Biochemist: Which surface of the target does this minibinder cover? The target is chloramphenicol acetyltransferase from Mesorhizobium, or possibly one domain of it.

Target sequence: MSGFDPKNSYTPITAPPKPWGDIEVFYASLTQESFDQQPLVDLIRHIRSAYAEGRFYAFTSMHTLVISVNNPIEFNRENLRVDYLPDDREWEFTYFSKPFKAAEFSRRYPAPLGIEKFDNFVRMIGW

Starting binder, 80 residues: MEQDIKNFASALSVVKGDKAEKIIREQIKKAGGDIELMFKLLSKVVKEALKGIPKSMRRKRHNLKGAFVVFKKNVRKANQ

The two are predicted to dock like this:
């Protein structure tokens, strides 16, 4: 057992991105389980059609979609966490701009606004 | 399966505390390998737990419901 000191030796916690097609199928399959995630399916389809391949990388953390501009995705680096809350018919976008910091913001939007607000986020942050 | 149980237990622990994992494993054992019976038993646990989470705690309710749906999907996939 060597004497590692995590404060002095950062090892990034990473995840390989999932193909966007697999992510789309995943959220569609959740909808079949009476947990309505069709708005996330719609958002994913929009991302796939409106943005060039390789611009955004993603994976799923349980039911949360995690989007990053980095590959591999590092959990403690810049990312946007996207949830759709079907009971409330609302989105929750949580943006982390820096490692090991609290979220830069967390915002909720009504169900119809998810695509618009995602596109606005991309422009605002410069992704 | 073990990570799926831990993820589900983490979400359930909002209501059941440290007993969440034990409760889940007891229902799995009670189902005796019948996956659809296991999901029915666990669904009752989730329904009762949701009664204990105020509707104003929207993230916690969402996380518990989502965790169970993901658990079911992963278990079905592993048993194809």
């Amino acid at each position: 057992m060597s004497g590692f000191d995590p404060k002095n030796s950062y090892t990034p916690i990473t995840a390989p991105p999932k193909p966007w097609g697999d992510i789309e199928v995943f959220y569609a399959s959740l909808t079949q389980e009476s947990f309505d995630q069709q708005p996330l399916v719609d958002l994913i389809r929009h991302i796939r059609s409106a943005y060039a391949e390789g611009r955004f990388y993603a994976f799923t953390s349980m039911h949360t979609l995690v989007i990053s501009v980095n590959n591999p995705i590092e959990f403690n680096r810049e990312n946007l966490r996207v949830d759709y809350l079907p009971d409330d018919r609302e989105w929750e976008f949580t943006y982390f701009s820096k490692p090991f910091k609290a979220a830069e913001f967390s915002r909720r939007y009504p169900a119809p606004l998810g695509i618009e607000k995602f596109d606005n986020f991309v422009r605002m942050i410069g992704w | 399966m073990e990570q799926d149980i831990k993820n589900f237990a983490s979400a359930l622990s909002v209501v059941k505390g440290d007993k969440a994992e034990k409760i889940i494993r007891e229902q799995i054992k009670k189902a005796g390998g019948d996956i659809e019976l296991m999901f029915k038993l666990l669904s009752k646990v989730v329904k009762e737990a949701l009664k204990g989470i105020p509707k104003s705690m929207r993230r916690k309710r969402h996380n518990l419901k989502g965790a169970f749906v993901v658990f079911k999907k992963n278990v079905r996939k592993a048993n194809q």

Structural biologist: The site takes in a helical stretch of the target bearing F26, S29, L30 and E33, loops bearing F35, M62, H63, D87 and D88, and strand residues including D83, L85, E90 and E92. All structures and binding effects here are computed, with no experimental measurement behind them.

Biochemist: Take V69A, in the binder's fourth helix. The starting design has no reliable docked position, so V69 has no contacts to assign. Is this replacement a gain or a loss for binding?

Structural biologist: A predicted gain, and it becomes the working design. A69 rests against target F35. The smaller side chain probably lets the helix settle closer.

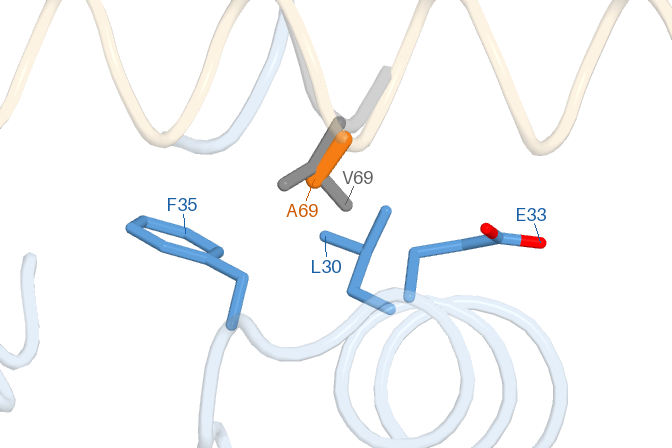
V69A beside target L30, E33 and F35, with the old side chain in gray, the new in orange and target residues in blue. Throughout, dashed lines are the polar contacts of just the one model drawn; some don't hold up in repeat predictions, and the text doesn't count them.

Biochemist: Binder K72 lies against target E33, making a salt bridge and a hydrogen bond to its backbone. In which direction does K72Y push binding?

Structural biologist: Predicted binding stays put, so K72 remains. The tyrosine only grazes target Q32, and binder R76 loses its salt bridge to E33. The contacts don't explain why this costs so little.

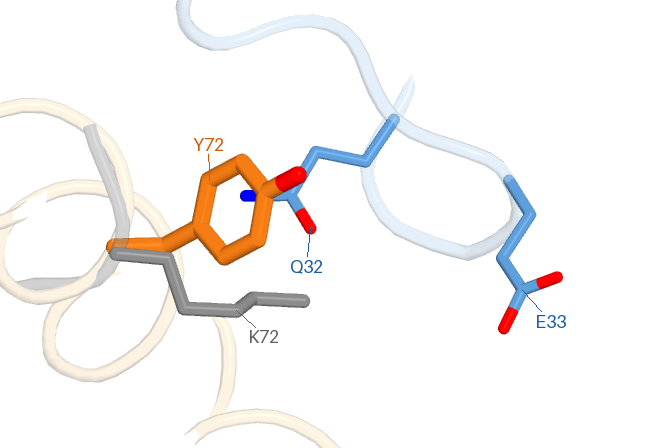
K72Y with target Q32 and E33.

Biochemist: Binder A69 sits on target F35. Would you expect A69M to bind less well than the working design?

Structural biologist: Yes, weaker binding is expected, and alanine stays. The binder can no longer be placed with confidence, which suggests there is too little room for methionine.

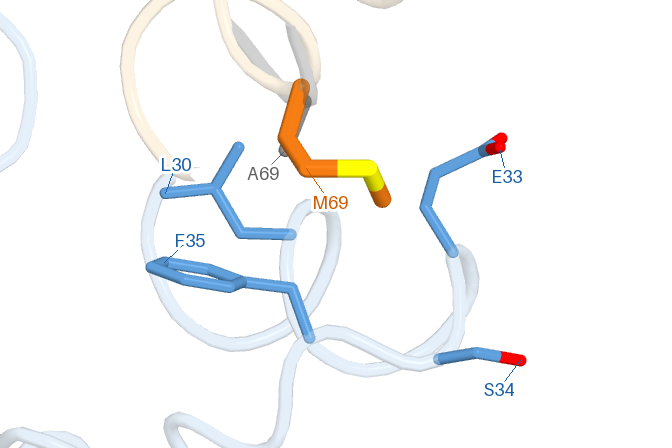
A69M with target L30, E33, S34 and F35.

Biochemist: Binder K73 contacts F26 and S29 on the target helix. Would K73M be preferred for engaging the target?

Structural biologist: Yes, it is predicted to bind far better, and it is carried forward. Methionine keeps both contacts and adds target L30. An uncharged side chain likely suits this greasy patch, where lysine would pay to shed the water around its charge.

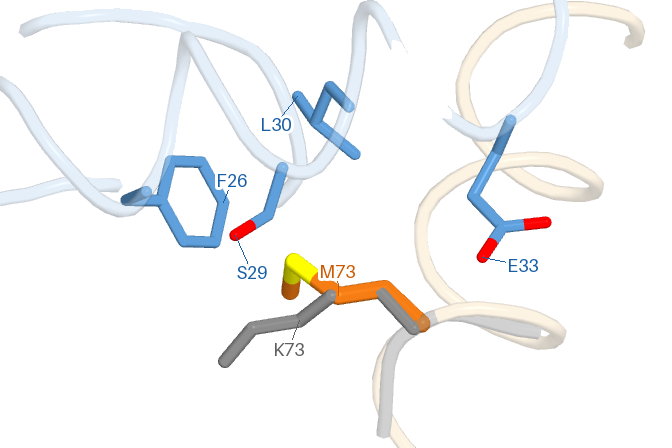
K73M with target F26, S29, L30 and E33.

Biochemist: Binder N63 touches and hydrogen-bonds to target H63, G66 skims target F35 and H63, and M73 has the contacts you just described. Is binding enhanced by N63H/G66F/M73V?

Structural biologist: Yes, in the prediction, and all three enter the working design. F66 nestles among target F26, L30, F35, M62 and H63, while V73 meets S29, L30 and E33. The binder's H63 only brushes target M62 and H63. Binder N7 and V70 lose their packing on M62, and V70 eases off L30. Filling the space beside glycine with a ring plausibly helps, but this design cannot apportion the credit.

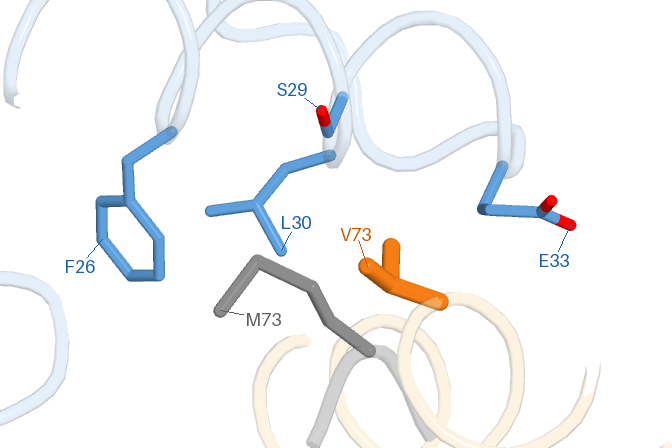
M73V with target F26, S29, L30 and E33.

Biochemist: Binder H62 lies against target F35, H63 and L85, V70 hardly reaches L30, and V73 covers S29, L30 and E33. Is H62Y/V70I/V73A a gain or a loss?

Structural biologist: A computed loss, so none is kept. Y62 contacts target F35, L85, P86 and D87, with hydrogen bonds to the D87 and D88 backbone and the D88 side chain. I70 reaches target F26 and L30. But A73 only skims the target helix, and binder R58 loses its packing on L85 and D88 and its salt bridge to E92. Those losses may outweigh the new bonds, though no single replacement can be blamed.

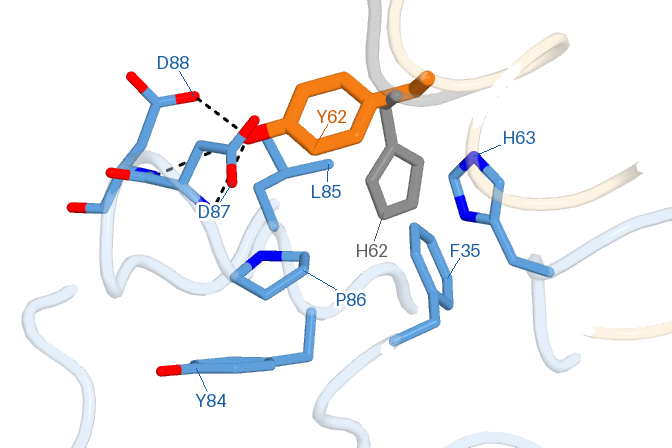
H62Y with target F35, H63, L85, P86, D87 and D88.

Biochemist: A69G removes the binder methyl group that touches target F35. Which way does binding move?

Structural biologist: Essentially nowhere in the model, so A69 stays. Glycine lightly touches target L30 and E33. Binder H63 gains packing on target M62, while binder R59 loses its salt bridge to D83. Being small may matter more here than the methyl contact itself.

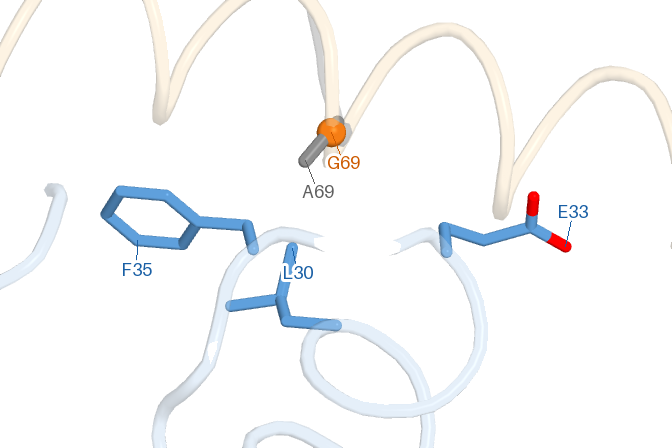
A69G with target L30, E33 and F35.

Biochemist: And with A69K at that same spot over target F35, would you anticipate weaker binding?

Structural biologist: Yes, far weaker binding is predicted, and alanine is retained. Lysine contacts target E33 and F35 and hydrogen-bonds to the E33 backbone. Binder K72 trades its own bond to that backbone for a salt bridge, and V70 reaches target F26. Despite the added contacts, a long side chain probably disturbs the close seating of the helix, as methionine seems to.

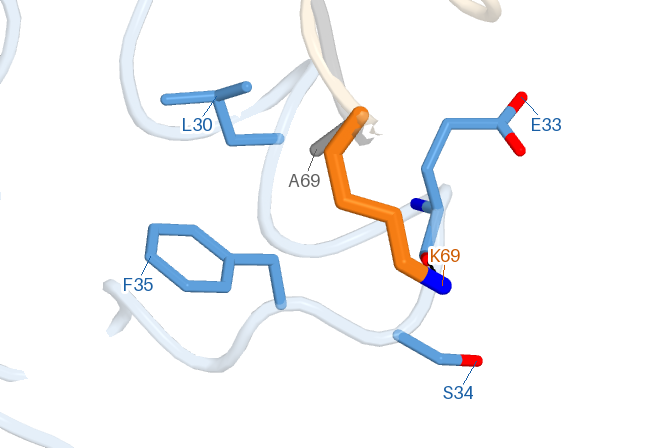
A69K with target L30, E33, S34 and F35.

Biochemist: In the working design, K72 leans on target E33 and hydrogen-bonds to its backbone. Would K72R be preferred?

Structural biologist: No, neither is predicted to bind better, so lysine stays. Arginine preserves both interactions and adds a salt bridge to E33. Such a pair may be worth little when water competes for both charges.

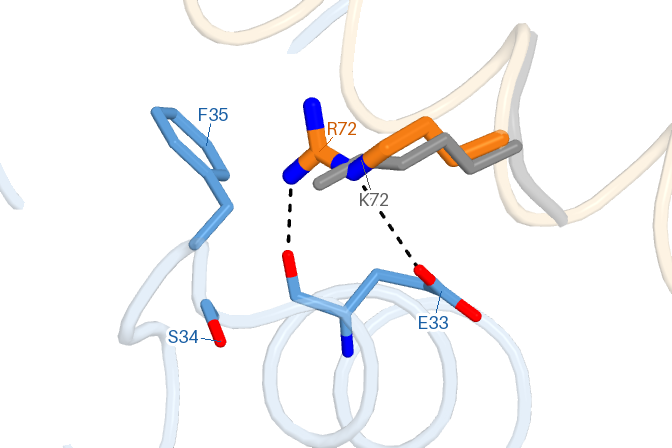
K72R with target E33, S34 and F35.

Biochemist: Binder F66 is surrounded by target F26, L30, F35, M62 and H63. Does F66M enhance binding?

Structural biologist: No, computed binding is greatly diminished, and F66 stays. Methionine keeps target F35, M62 and H63 but misses F26 and L30. Binder R58 also loses target L85 and its salt bridges to E90 and E92, and binder R59 comes near the like charge of target R108. A flexible chain apparently fills this hollow less well than a broad ring.

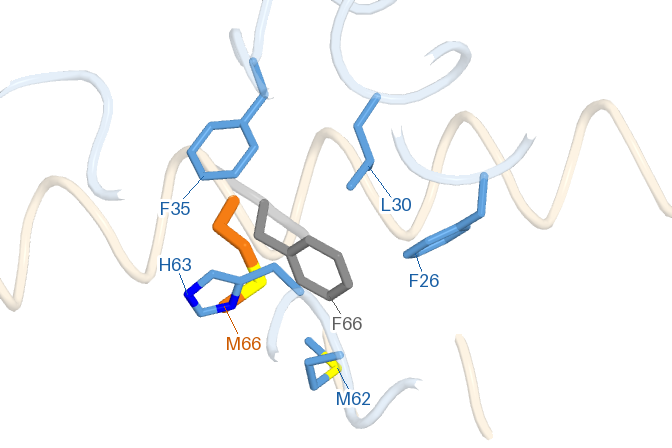
F66M with target F26, L30, F35, M62 and H63.

Biochemist: The binder's H63 makes only glancing contact with target M62 and H63. Do you see H63T as a gain or a loss?

Structural biologist: The prediction is a wash, and histidine remains. Threonine touches the same pair just as lightly, so this position seems to contribute little with either residue.

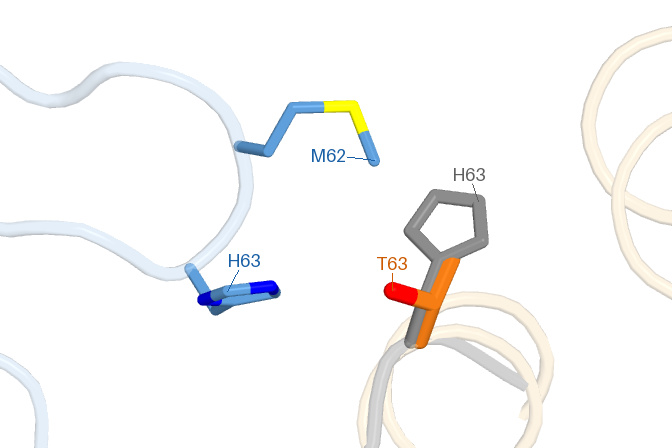
Binder H63T with target M62 and H63.

Biochemist: Binder R59 forms salt bridges with target D83 and E92, A69 rests on F35, and V73 on S29, L30 and E33. In which direction does R59K/A69K/V73L push binding?

Structural biologist: Sharply downward in the prediction, so the working design stands. K59 and L73 keep their predecessors' partners, and K69 again bonds to the target E33 backbone as binder K72 lets go of it. Binder R58 loses its bridge to E92, and K65 its packing on D87. A69K is very damaging alone and could account for this, leaving the other replacements' effects unclear.

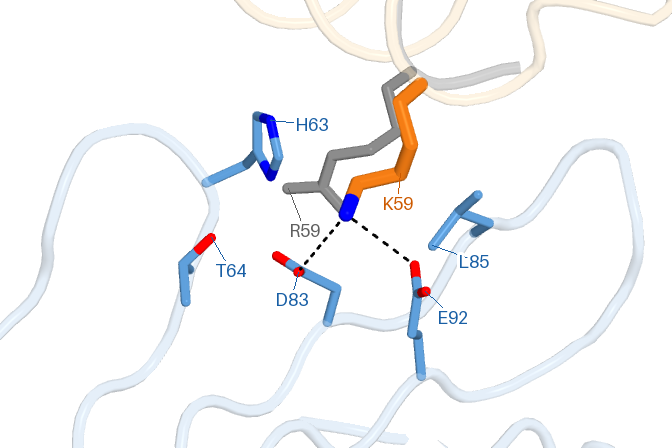
R59K with target H63, T64, D83, L85 and E92.

Biochemist: Binder K65 touches target F35 and D87 and pairs with the latter's charge, F66 fills the hollow, and K72 holds the E33 backbone. Would you expect K65I/F66Y/K72N to bind less well?

Structural biologist: Yes, much weaker binding is expected, and it is set aside. I65 keeps only target F35, Y66 misses F26, and N72 bonds to the E33 side chain instead of its backbone. Binder R61 picks up a salt bridge to D87, while binder H62 exchanges target F35 and H63 for P86 and D87. The cost may be spread across several of these changes.

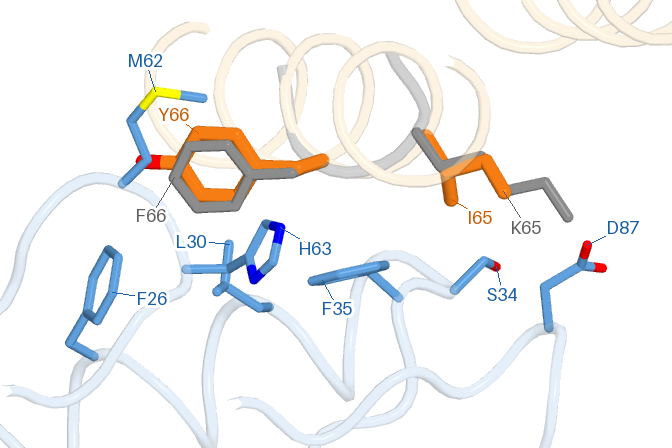
F66Y and K65I with target F26, L30, F35, M62, H63 and D87.

Biochemist: F66T puts a short, polar side chain where the binder's ring meets target F26, L30, F35, M62 and H63. Would it be preferred over the working design?

Structural biologist: No, the working design is predicted to bind far better and is kept. The variant has no trustworthy bound arrangement to read contacts from. Threonine is presumably too small and polar for this hollow.

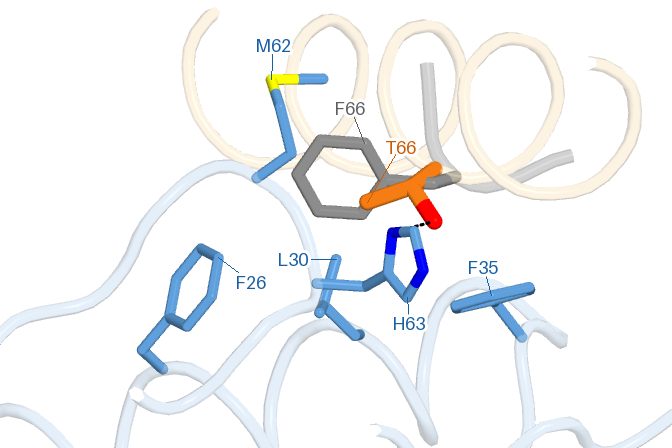
F66T with target F26, L30, F35, M62 and H63.

Biochemist: Back to binder K72, with its packing and backbone hydrogen bond at target E33. Is binding enhanced by K72H?

Structural biologist: No, modelled binding falls steeply, so lysine stays. Histidine merely grazes target Q32, and binder V73 and R76 both lose their packing on E33. That loosening may contribute, but tyrosine also gives up E33 without a clear penalty in an earlier working design, so the contacts don't fully explain it.

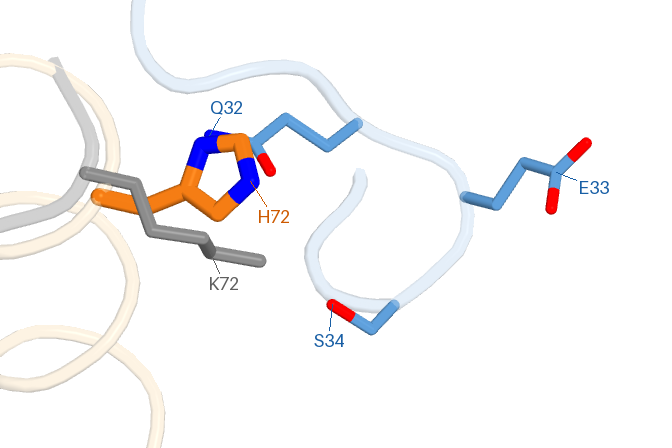
K72H with target Q32, E33 and S34.

Biochemist: F66Y on its own adds a hydroxyl to the binder ring lying between target F26, L30, F35, M62 and H63. Gain or loss?

Structural biologist: A predicted loss, though milder than with methionine or threonine, and F66 is retained. Tyrosine keeps all those neighbors and hydrogen-bonds to the target M62 backbone. However, binder R58 loses target L85 and E92, and R59 loses D83. Accommodating the hydroxyl may shift the helix enough to disrupt those arginines.

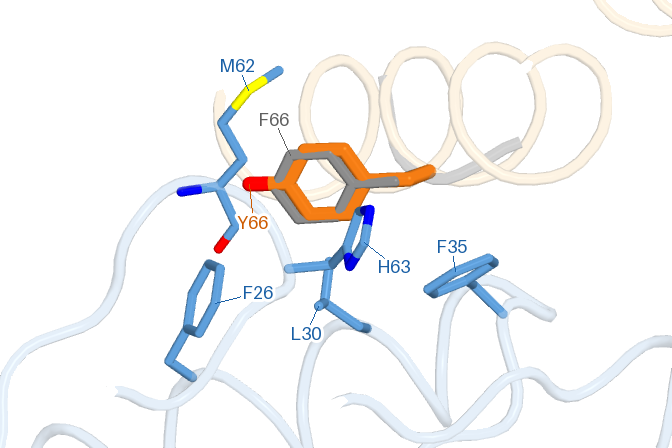
F66Y with target F26, L30, F35, M62 and H63.

Biochemist: F66L swaps the ring in that same hollow for a branched hydrophobic side chain. Which way does binding go?

Structural biologist: Far downward, by the prediction, so phenylalanine stays. Leucine reaches only target F35 and H63. Binder V70 gains contact with target F26, L30 and H63, while binder H62 loses target H63. Hydrophobicity alone seems insufficient without the ring's reach and flat shape.

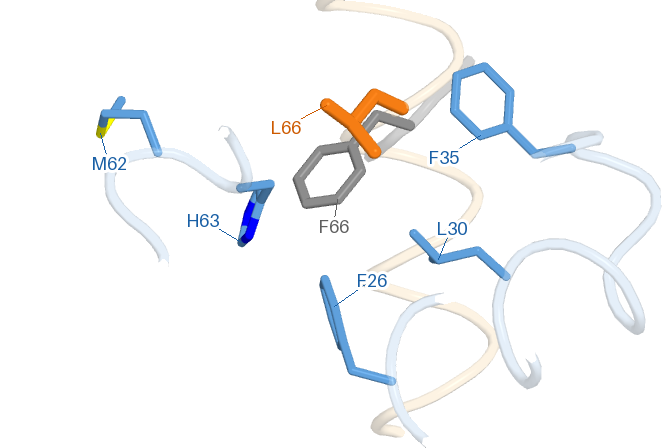
F66L with target F26, L30, F35, M62 and H63.

Biochemist: Which design comes out best overall?

Structural biologist: The one carrying N63H/G66F/V69A/K73V relative to the start. It is predicted to bind far better than the starting design, with a confidently modelled interface along its fourth helix.

Its sequence: MEQDIKNFASALSVVKGDKAEKIIREQIKKAGGDIELMFKLLSKVVKEALKGIPKSMRRKRHHLKFAFAVFKVNVRKANQ

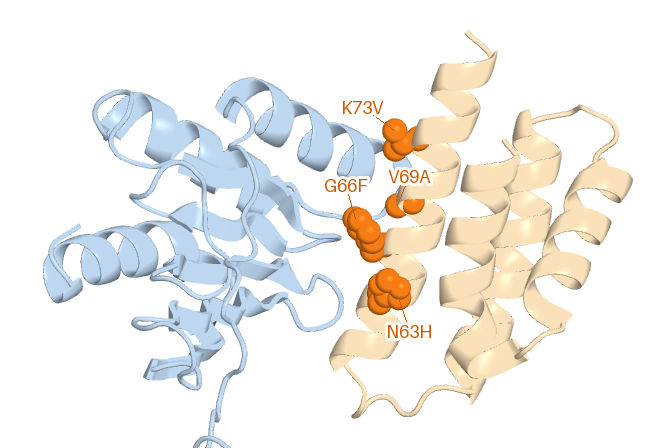
The whole final complex, with the target in pale blue, the binder in pale orange and side chains that differ from the start as orange spheres.

Biochemist: So what does this target want from a binder?

Structural biologist: The predictions favor a helix with a hydrophobic center and positively charged flanks. At binder position 66 they favor phenylalanine, filling the hollow formed by target F26, L30, F35, M62 and H63. Position 69 does best small, as alanine or glycine. Position 73 suits a nonpolar side chain that reaches target L30: methionine far outperforms lysine, and valine serves in the best design. Position 63 accepts histidine or threonine.

On one flank, binder R58 and R59 pair with the acidic patch of target D83, D88, E90 and E92, binder K65 pairs with D87, and binder H62 lies on target F35, H63 and L85, although none of these is varied alone. On the other, binder R76 and a lysine or arginine at 72 engage target E33.

The predictions argue against long side chains at 69, nonaromatic residues or an added hydroxyl at 66, and histidine at 72. They also disfavor gaining a hydrogen bond at the expense of the fit along the rest of the helix.